Side-Chain Substitutions in a Minibinder for a DjlA Domain

The target was a co-chaperone DjlA N-terminal domain-containing protein from cyanobacteria (Cyanophyceae), and the sequence used may be a single domain of it. The binder was a helical miniprotein of 77 residues.

Target sequence: MRYVWESLRQPTPTVLTLNRQEALTALAVAMIAIDDEVLPVELAQLEIQLTAAGVDLNSHLRGQVAQWLREVDPLELFWAGVRGIAPEDREIALKMVAKLAQADGQTLIEENDLVAILGENLGFSYGDICGLVQQATAI

Starting design: SERERIIKDFKEKNKENLEIYEKDPKKYPEVLKIMKYIDKVEKELKSPDITEKEIEMYEQIVKALGGFLPTLIAADN

Here is the predicted structure of the unmutated complex.
């Protein structure tokens, strides 16, 4: 498995360990933060899509979102999220991330790459990824 | 009307936090971005050309942003 933007530099040893709801939330934050600026519409879509995915976005998780947007590298957060996705959440996670990638009416190359990489690391074939993304973003 | 209610409900729900924000808006850069967006939405909701689909979209967005306001105020205090 290859990471397209993986650095050969030595990483910091600290690793985020996330429960199921935190893992879904971390993926959502990484998706909206991957570019340089988070727009209000992207923050709103984060809540809308997390709620649709079954996350109870309470004050603690909202605090995590705010902290992560300020202080955590989006790619570090993405991988922490991937590691925390339970097997039963794999399809929900991919569909949520696909919806977030299209939420502002423009899809960046980085967002398309993250959707594909998420699907691969969750164990989906490329055909399954395409089908699930199309299903999630239809209509 | 439904349009006027969208912004009114946002402001009523967040009254205390908006009072904190208004005393020093520069202290709260994420809330500042949200409030600029809310001003834009308020103007667009007054447009005679706005569609029902756009109104529904703005209602969802404004409600979601209102849910984050308390957290964003607390994070910068």
């Amino acid at each position: 498995m290859r990471y397209v933007w993986e650095s050969l530099r030595q990483p910091t040893p600290t690793v985020l360990t996330l429960n199921r709801q935190e893992a879904l939330t971390a993926l959502a934050v990484a998706m909206i933060a991957i570019d340089d600026e988070v727009l209000p519409v992207e923050l709103a879509q984060l809540e809308i899509q997390l709620t649709a995915a079954g996350v109870d976005l309470n004050s603690h998780l909202r605090g995590q979102v705010a902290q992560w947007l300020r202080e955590v590298d989006p790619l570090e957060l993405f991988w922490a999220g991937v590691r925390g996705i339970a097997p039963e959440d794999r399809e929900i996670a991919l569909k949520m991330v696909a919806k977030l990638a299209q939420a502002d009416g423009q899809t960046l190359i980085e967002e398309n790459d993250l959707v594909a990489i998420l699907g691969e690391n969750l164990g989906f074939s490329y055909g399954d990824i395409c089908g699930l993304v199309q299903q999630a973003t239809a209509i | 009307s439904e349009r006027e209610r969208i912004i009114k409900d946002f402001k009523e729900k967040n009254k205390e936090n908006l009072e904190i924000y208004e005393k020093d808006p520069k202290k709260y850069p994420e809330v500042l971005k949200i409030m600029k967006y809310i001003d834009k939405v308020e103007k667009e909701l007054k447009s005679p050309d706005i569609t029902e689909k756009e109104i529904e979209m703005y209602e969802q967005i404004v409600k979601a942003l209102g849910g984050f306001l308390p957290t964003l105020i607390a994070a910068d205090n």

The site comprised a target loop at Glu37 to Leu39, the largely nonpolar helical surface from Pro40 to Ile48, and a helical stretch bearing Arg62, Val65 and Arg70. The binder initially met it with its third helix and with Tyr37 of its second. All structures were computed, and every change in binding reflects a prediction model's assessment of the interface rather than a measurement.

As long as F68W was included, the binder was predicted to outbind the starting design. Phe68, in the third helix, had rested against the target's Leu43, Leu46, Arg62 and Val65. Tryptophan kept this packing and added hydrogen bonds to Glu47 and the backbone of Leu43, although the binder's Leu65 lost touch with Leu43. The indole probably suited this spot because it combines a broad nonpolar face with a hydrogen-bond donor. The substitution was carried forward.

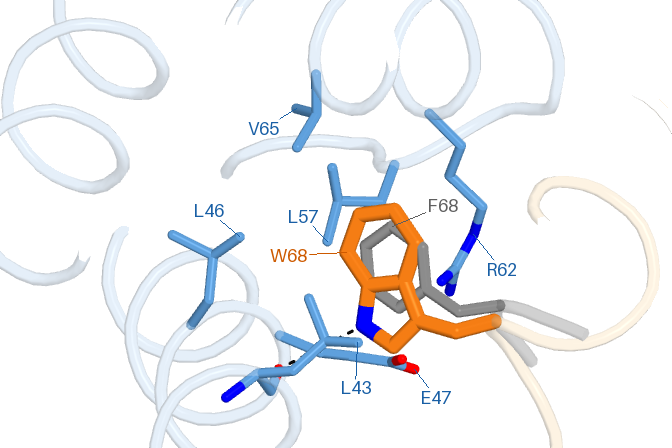
F68W is shown with the old side chain in gray, the new one in orange, and target residues including Leu43, Glu47 and Arg62 in blue. Here and below, any dashes link polar atoms that lie close in one sampled model; the text follows the consensus of the predictions, so the two can differ.

For the K33M variant, the predicted strength of binding shrank sharply. Lys33, in the second helix, had only grazed the target's Val38 and Pro40. Methionine settled against Pro40, and the binder's Glu30 gained a salt bridge to the target's Arg70. These added contacts did not explain the loss, and lysine was kept.

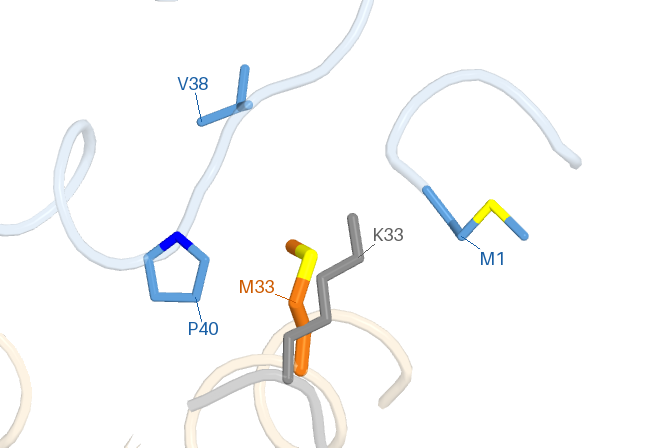
K33M is shown near the target's Val38 and Pro40.

The thing to know about L65I with W68V is that the pair greatly weakened the modelled interaction. The binder's Leu65 had covered the target's Pro40 and Ala44, next to the patch occupied by Trp68, but the variant could not be placed reliably on the target. Both new residues are β-branched and less suited to a helix, and valine is far smaller than tryptophan, though neither could be blamed individually.

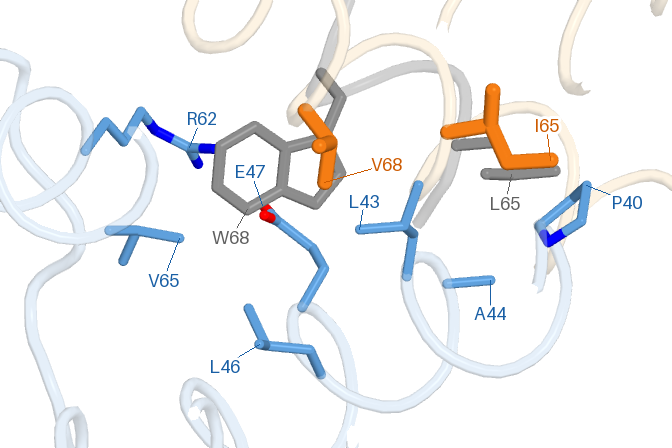
L65I and W68V are shown with the target's Pro40, Leu43, Ala44, Glu47 and Arg62.

What D76E did, in essence, was leave predicted binding as it was. Asp76, at the end of the third helix, had formed a salt bridge with the target's Arg70 at the start but had no stable partner once Trp68 was present. The longer glutamate merely brushed Arg70 and was not adopted.

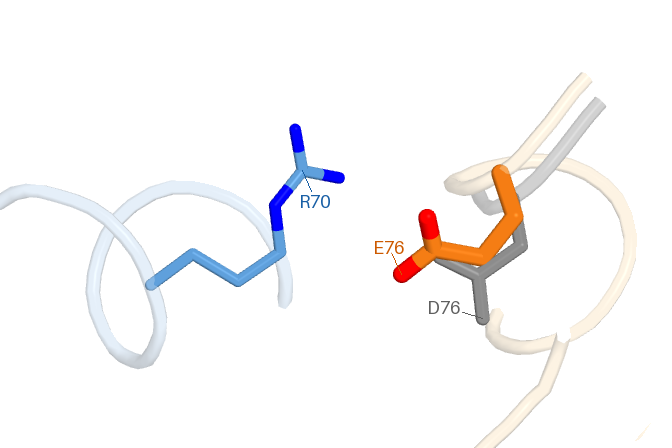
D76E is shown beside the target's Arg70.

By the model's reckoning, the D76N variant was about as good a binder as the best design so far. The neutral amide formed a hydrogen bond to the target's Arg70 that aspartate had lacked. Since neither lengthening the side chain nor removing its charge mattered, this position appeared to contribute little, and Asp76 remained.

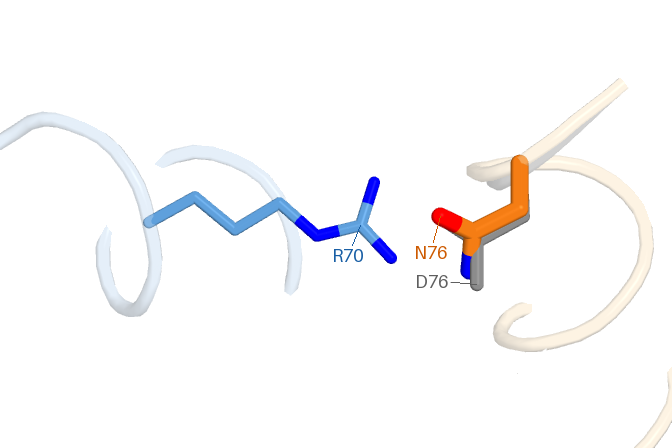
D76N is shown beside the target's Arg70.

With Q60K and W68F included, the binder was expected to underperform the best design so far. Gln60, in the third helix, had lain against the target's Ile48, which lysine scarcely reached. Phenylalanine gave up tryptophan's hydrogen bonds and its contact with Leu46, while the binder's Leu65 regained Leu43. The decline agreed with the earlier advantage of tryptophan, leaving the share of Q60K unknown.

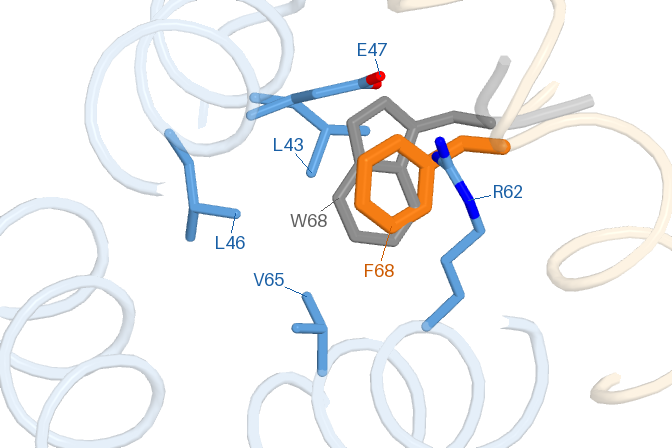
W68F is shown among the target's Leu43, Leu46, Glu47, Arg62 and Val65.

For the W68L variant, computed binding fell steeply, and the model found no dependable arrangement of the complex. Leucine is hydrophobic and favors helices, but it probably could not span the target's surface from Leu43 to Val65 as an aromatic ring did, and its side chain offered Glu47 no hydrogen bond. Trp68 stayed.

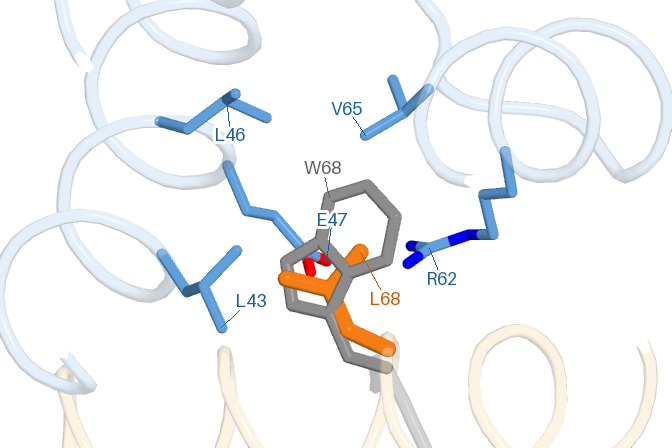
W68L is shown among the target's Leu43, Leu46, Glu47, Arg62 and Val65.

The notable thing about K33M with Y37F was that it severely weakened the predicted interaction. Met33 again lay on the target's Pro40. One turn along the second helix, phenylalanine kept tyrosine's contact with Pro40 and extended it to Val41. The extra nonpolar contact did not rescue K33M, which had already caused a large decline alone, so little could be concluded about Y37F.

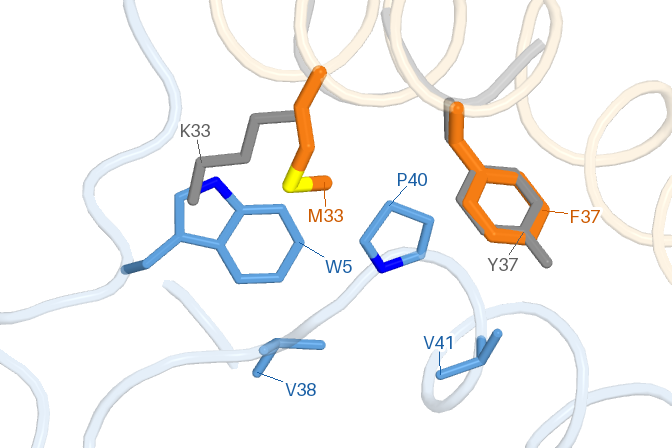
K33M and Y37F are shown near the target's Val38, Pro40 and Val41.

What A64K did was leave modelled binding essentially unchanged. Ala64, in the third helix, had faced the target's Ala44 and Glu47, and lysine kept that packing while adding a salt bridge to Glu47. The binder's Ile34 reached Pro40 and its Leu65 reached Leu43, but its Gly67 and Trp68 lost their hydrogen bonds to Arg62 and the Leu43 backbone, respectively. Gains and losses may have cancelled, and the substitution was set aside.

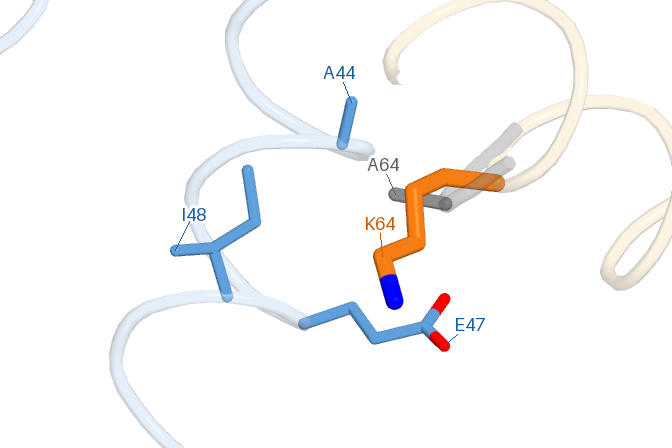
A64K is shown with the target's Ala44, Glu47 and Ile48.

By the model's reckoning, the variant combining E30M and A64V was a stronger binder than the best design so far. Glu30, in the second helix, had made no lasting contact, whereas methionine lay across the target's Pro40 and Leu43. Valine kept alanine's partners, Ala44 and Glu47. The binder's Lys33 and Ile34 also closed onto Pro40, and Lys33 hydrogen-bonded to the backbone of the target's Val38.

In exchange, the binder's Gly67 lost its hydrogen bond to Arg62, and Trp68 lost both Leu46 and its bond to the Leu43 backbone. Fuller burial of the nonpolar surface around Pro40 plausibly outweighed these losses, although the credit could not be divided between the substitutions. Both were carried forward.

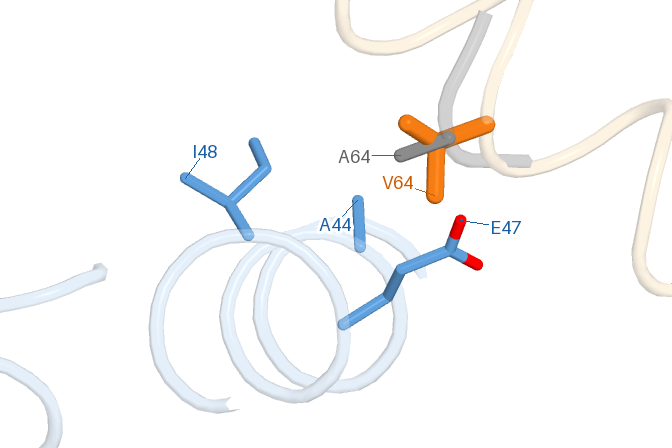
A64V is shown with the target's Ala44, Glu47 and Ile48.

When Q60N and L65F were included, the binder was predicted to fall far short of the best design so far. The shorter asparagine no longer reached the target's Ile48. Leu65 had been touching Pro40, Leu43 and Ala44, but phenylalanine retained only Pro40, and the binder's Met30 lost its hold altogether. The rigid ring may have crowded the interface, though Q60N could also have contributed.

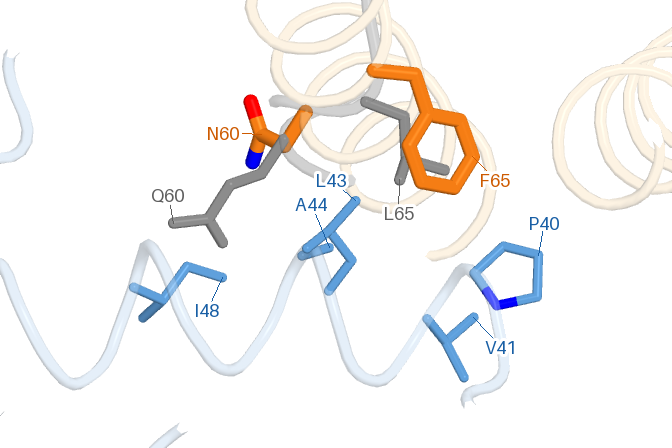
Q60N and L65F are shown with the target's Pro40, Leu43, Ala44 and Ile48.

For the M30V variant, the expected strength of binding dropped markedly. Valine maintained neither of methionine's contacts with the target's Pro40 and Leu43, and the binder's Lys33 lost its hydrogen bond to the Val38 backbone. Nonpolar character alone was evidently insufficient here, and the reach of methionine probably mattered too.

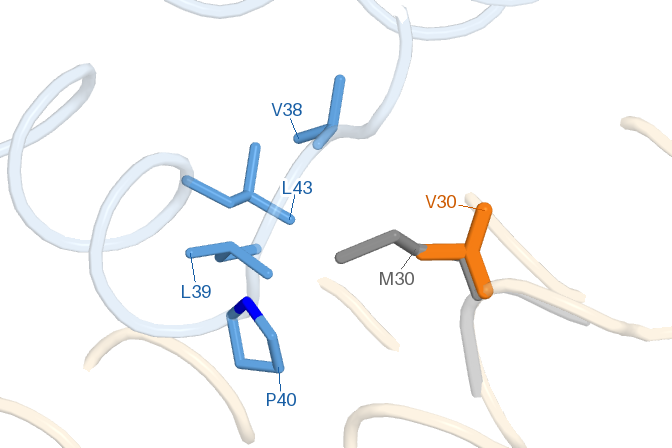
M30V is shown near the target's Val38, Pro40 and Leu43.

The point to note about L65W is that it greatly weakened the computed interaction. Tryptophan touched the target's Pro40 and hydrogen-bonded to its backbone, but surrendered leucine's contacts with Leu43 and Ala44, while the binder's Met30 also lost Leu43. As with phenylalanine, a bulky ring seemed to fit this space poorly, and a new hydrogen bond did not compensate.

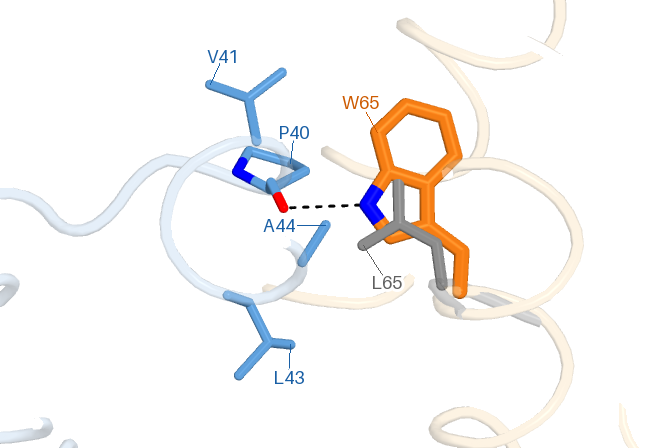
L65W is shown with the target's Pro40, Leu43 and Ala44.

What K33R and L65R did together was reduce predicted binding drastically, leaving no trustworthy model of the complex. Lys33 had lain against the target's Glu37 and Pro40, with a salt bridge to Glu37 and a hydrogen bond to the Val38 backbone. Arginine preserved the charge there but changed its geometry, while at position 65 it introduced a charge facing nonpolar Pro40, Leu43 and Ala44. The latter seemed the likelier problem, but neither was tested alone.

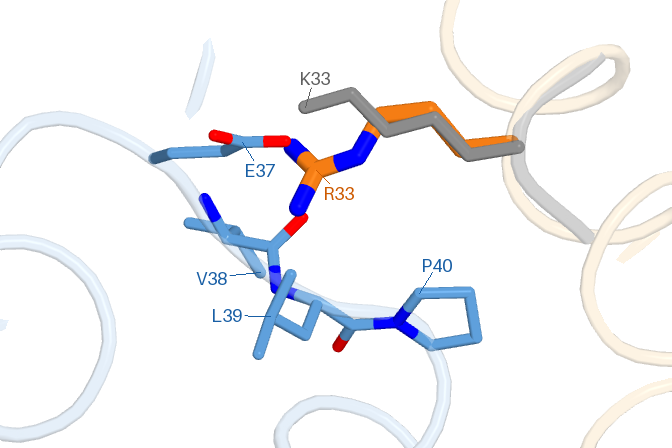
K33R is shown near the target's Glu37, Val38 and Pro40, with the variant laid onto the earlier design's pose.

In the model's estimation, the variant with M30V and K33I was a much weaker binder than the best design so far. Val30 again failed to engage the target. Isoleucine kept contact with Pro40 but lacked the amino group needed to bond with Glu37 and Val38. Because M30V had been very costly by itself, the separate effect of K33I remained uncertain.

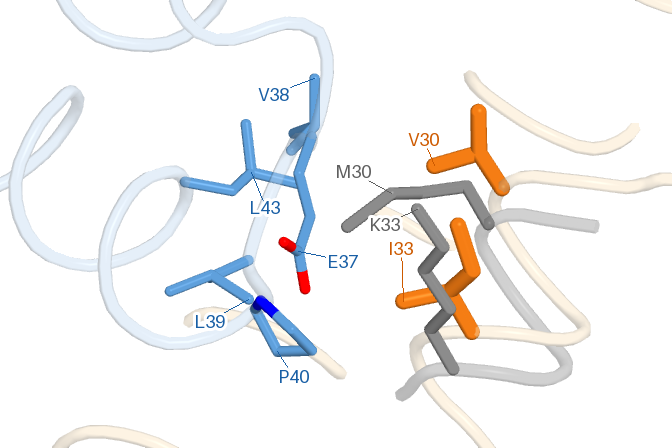
M30V and K33I are shown with the target's Glu37, Val38, Pro40 and Leu43.

As long as I61M and L72E were included, the binder was expected to trail the best design so far by a wide margin. In the third helix, methionine added the target's Val41 to isoleucine's contact with Ala44, while glutamate lost leucine's faint contact with Leu43. The binder's Met30 and Ile34 came away from Pro40, and Lys33 lost its bond to Val38. Either substitution might have unsettled the packing between the binder's helices.

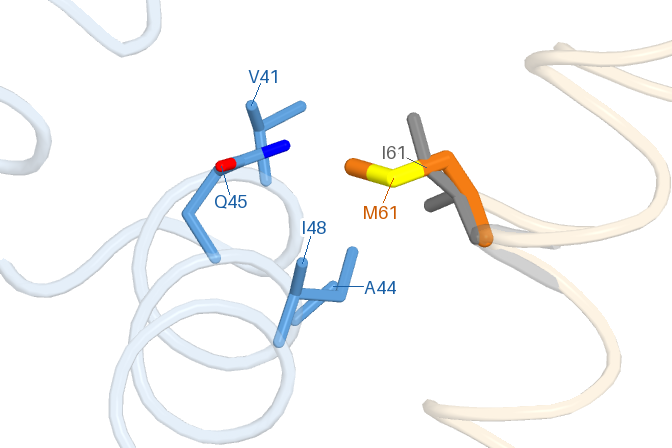
I61M is shown near the target's Val41, Ala44 and Ile48.

For the variant with Y37H and L72I, predicted binding declined. Histidine still met the target's Pro40, as tyrosine had, and isoleucine skimmed Leu43 much as leucine had. However, the binder's Met30 lost Pro40, and its Lys33 again lost the bond to Val38. The cost thus appeared to be indirect and could not be assigned to either substitution.

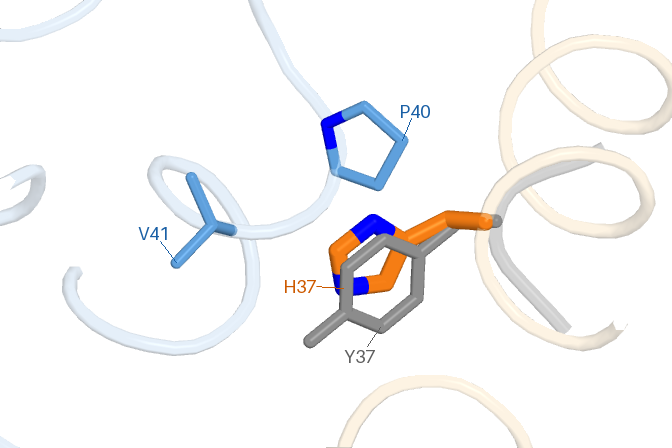
Y37H is shown beside the target's Pro40 and Val41.

The best design overall carried F68W, E30M and A64V. It was predicted to bind far better than the starting design, and its interface was modelled with confidence.

Final design: SERERIIKDFKEKNKENLEIYEKDPKKYPMVLKIMKYIDKVEKELKSPDITEKEIEMYEQIVKVLGGWLPTLIAADN

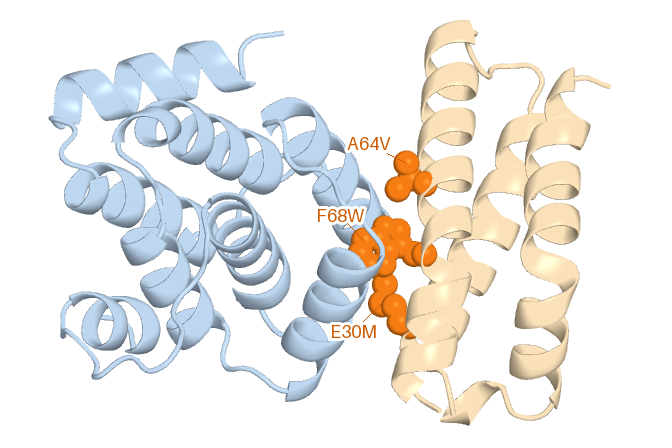
The final complex is shown with the target in pale blue, the binder in pale orange, and the side chains changed from the start as orange spheres.

For this target, the predictions favored close nonpolar packing around Pro40, Leu43 and Ala44, bordered by polar contacts. Binder position 68 needed a large aromatic residue, preferably tryptophan, to cover Leu43, Arg62 and Val65 and hydrogen-bond to Glu47. Position 65 did best with leucine, position 30 with the long, flexible methionine, and position 33 with lysine facing the target's Glu37 and Val38. The binder's Ile34, Tyr37, Gln60, Ile61 and Val64 supplied supporting packing, though their individual importance was not established, and position 76 tolerated both polar replacements.

The predictions argued against smaller aliphatic residues at 68, valine at 30, methionine at 33 and bulky rings at 65, and more tentatively against a charge at 65. An added hydrogen bond or salt bridge was not enough in itself to improve modelled binding, and variants that loosened the second helix's contacts around the target's Pro40 consistently fared worse.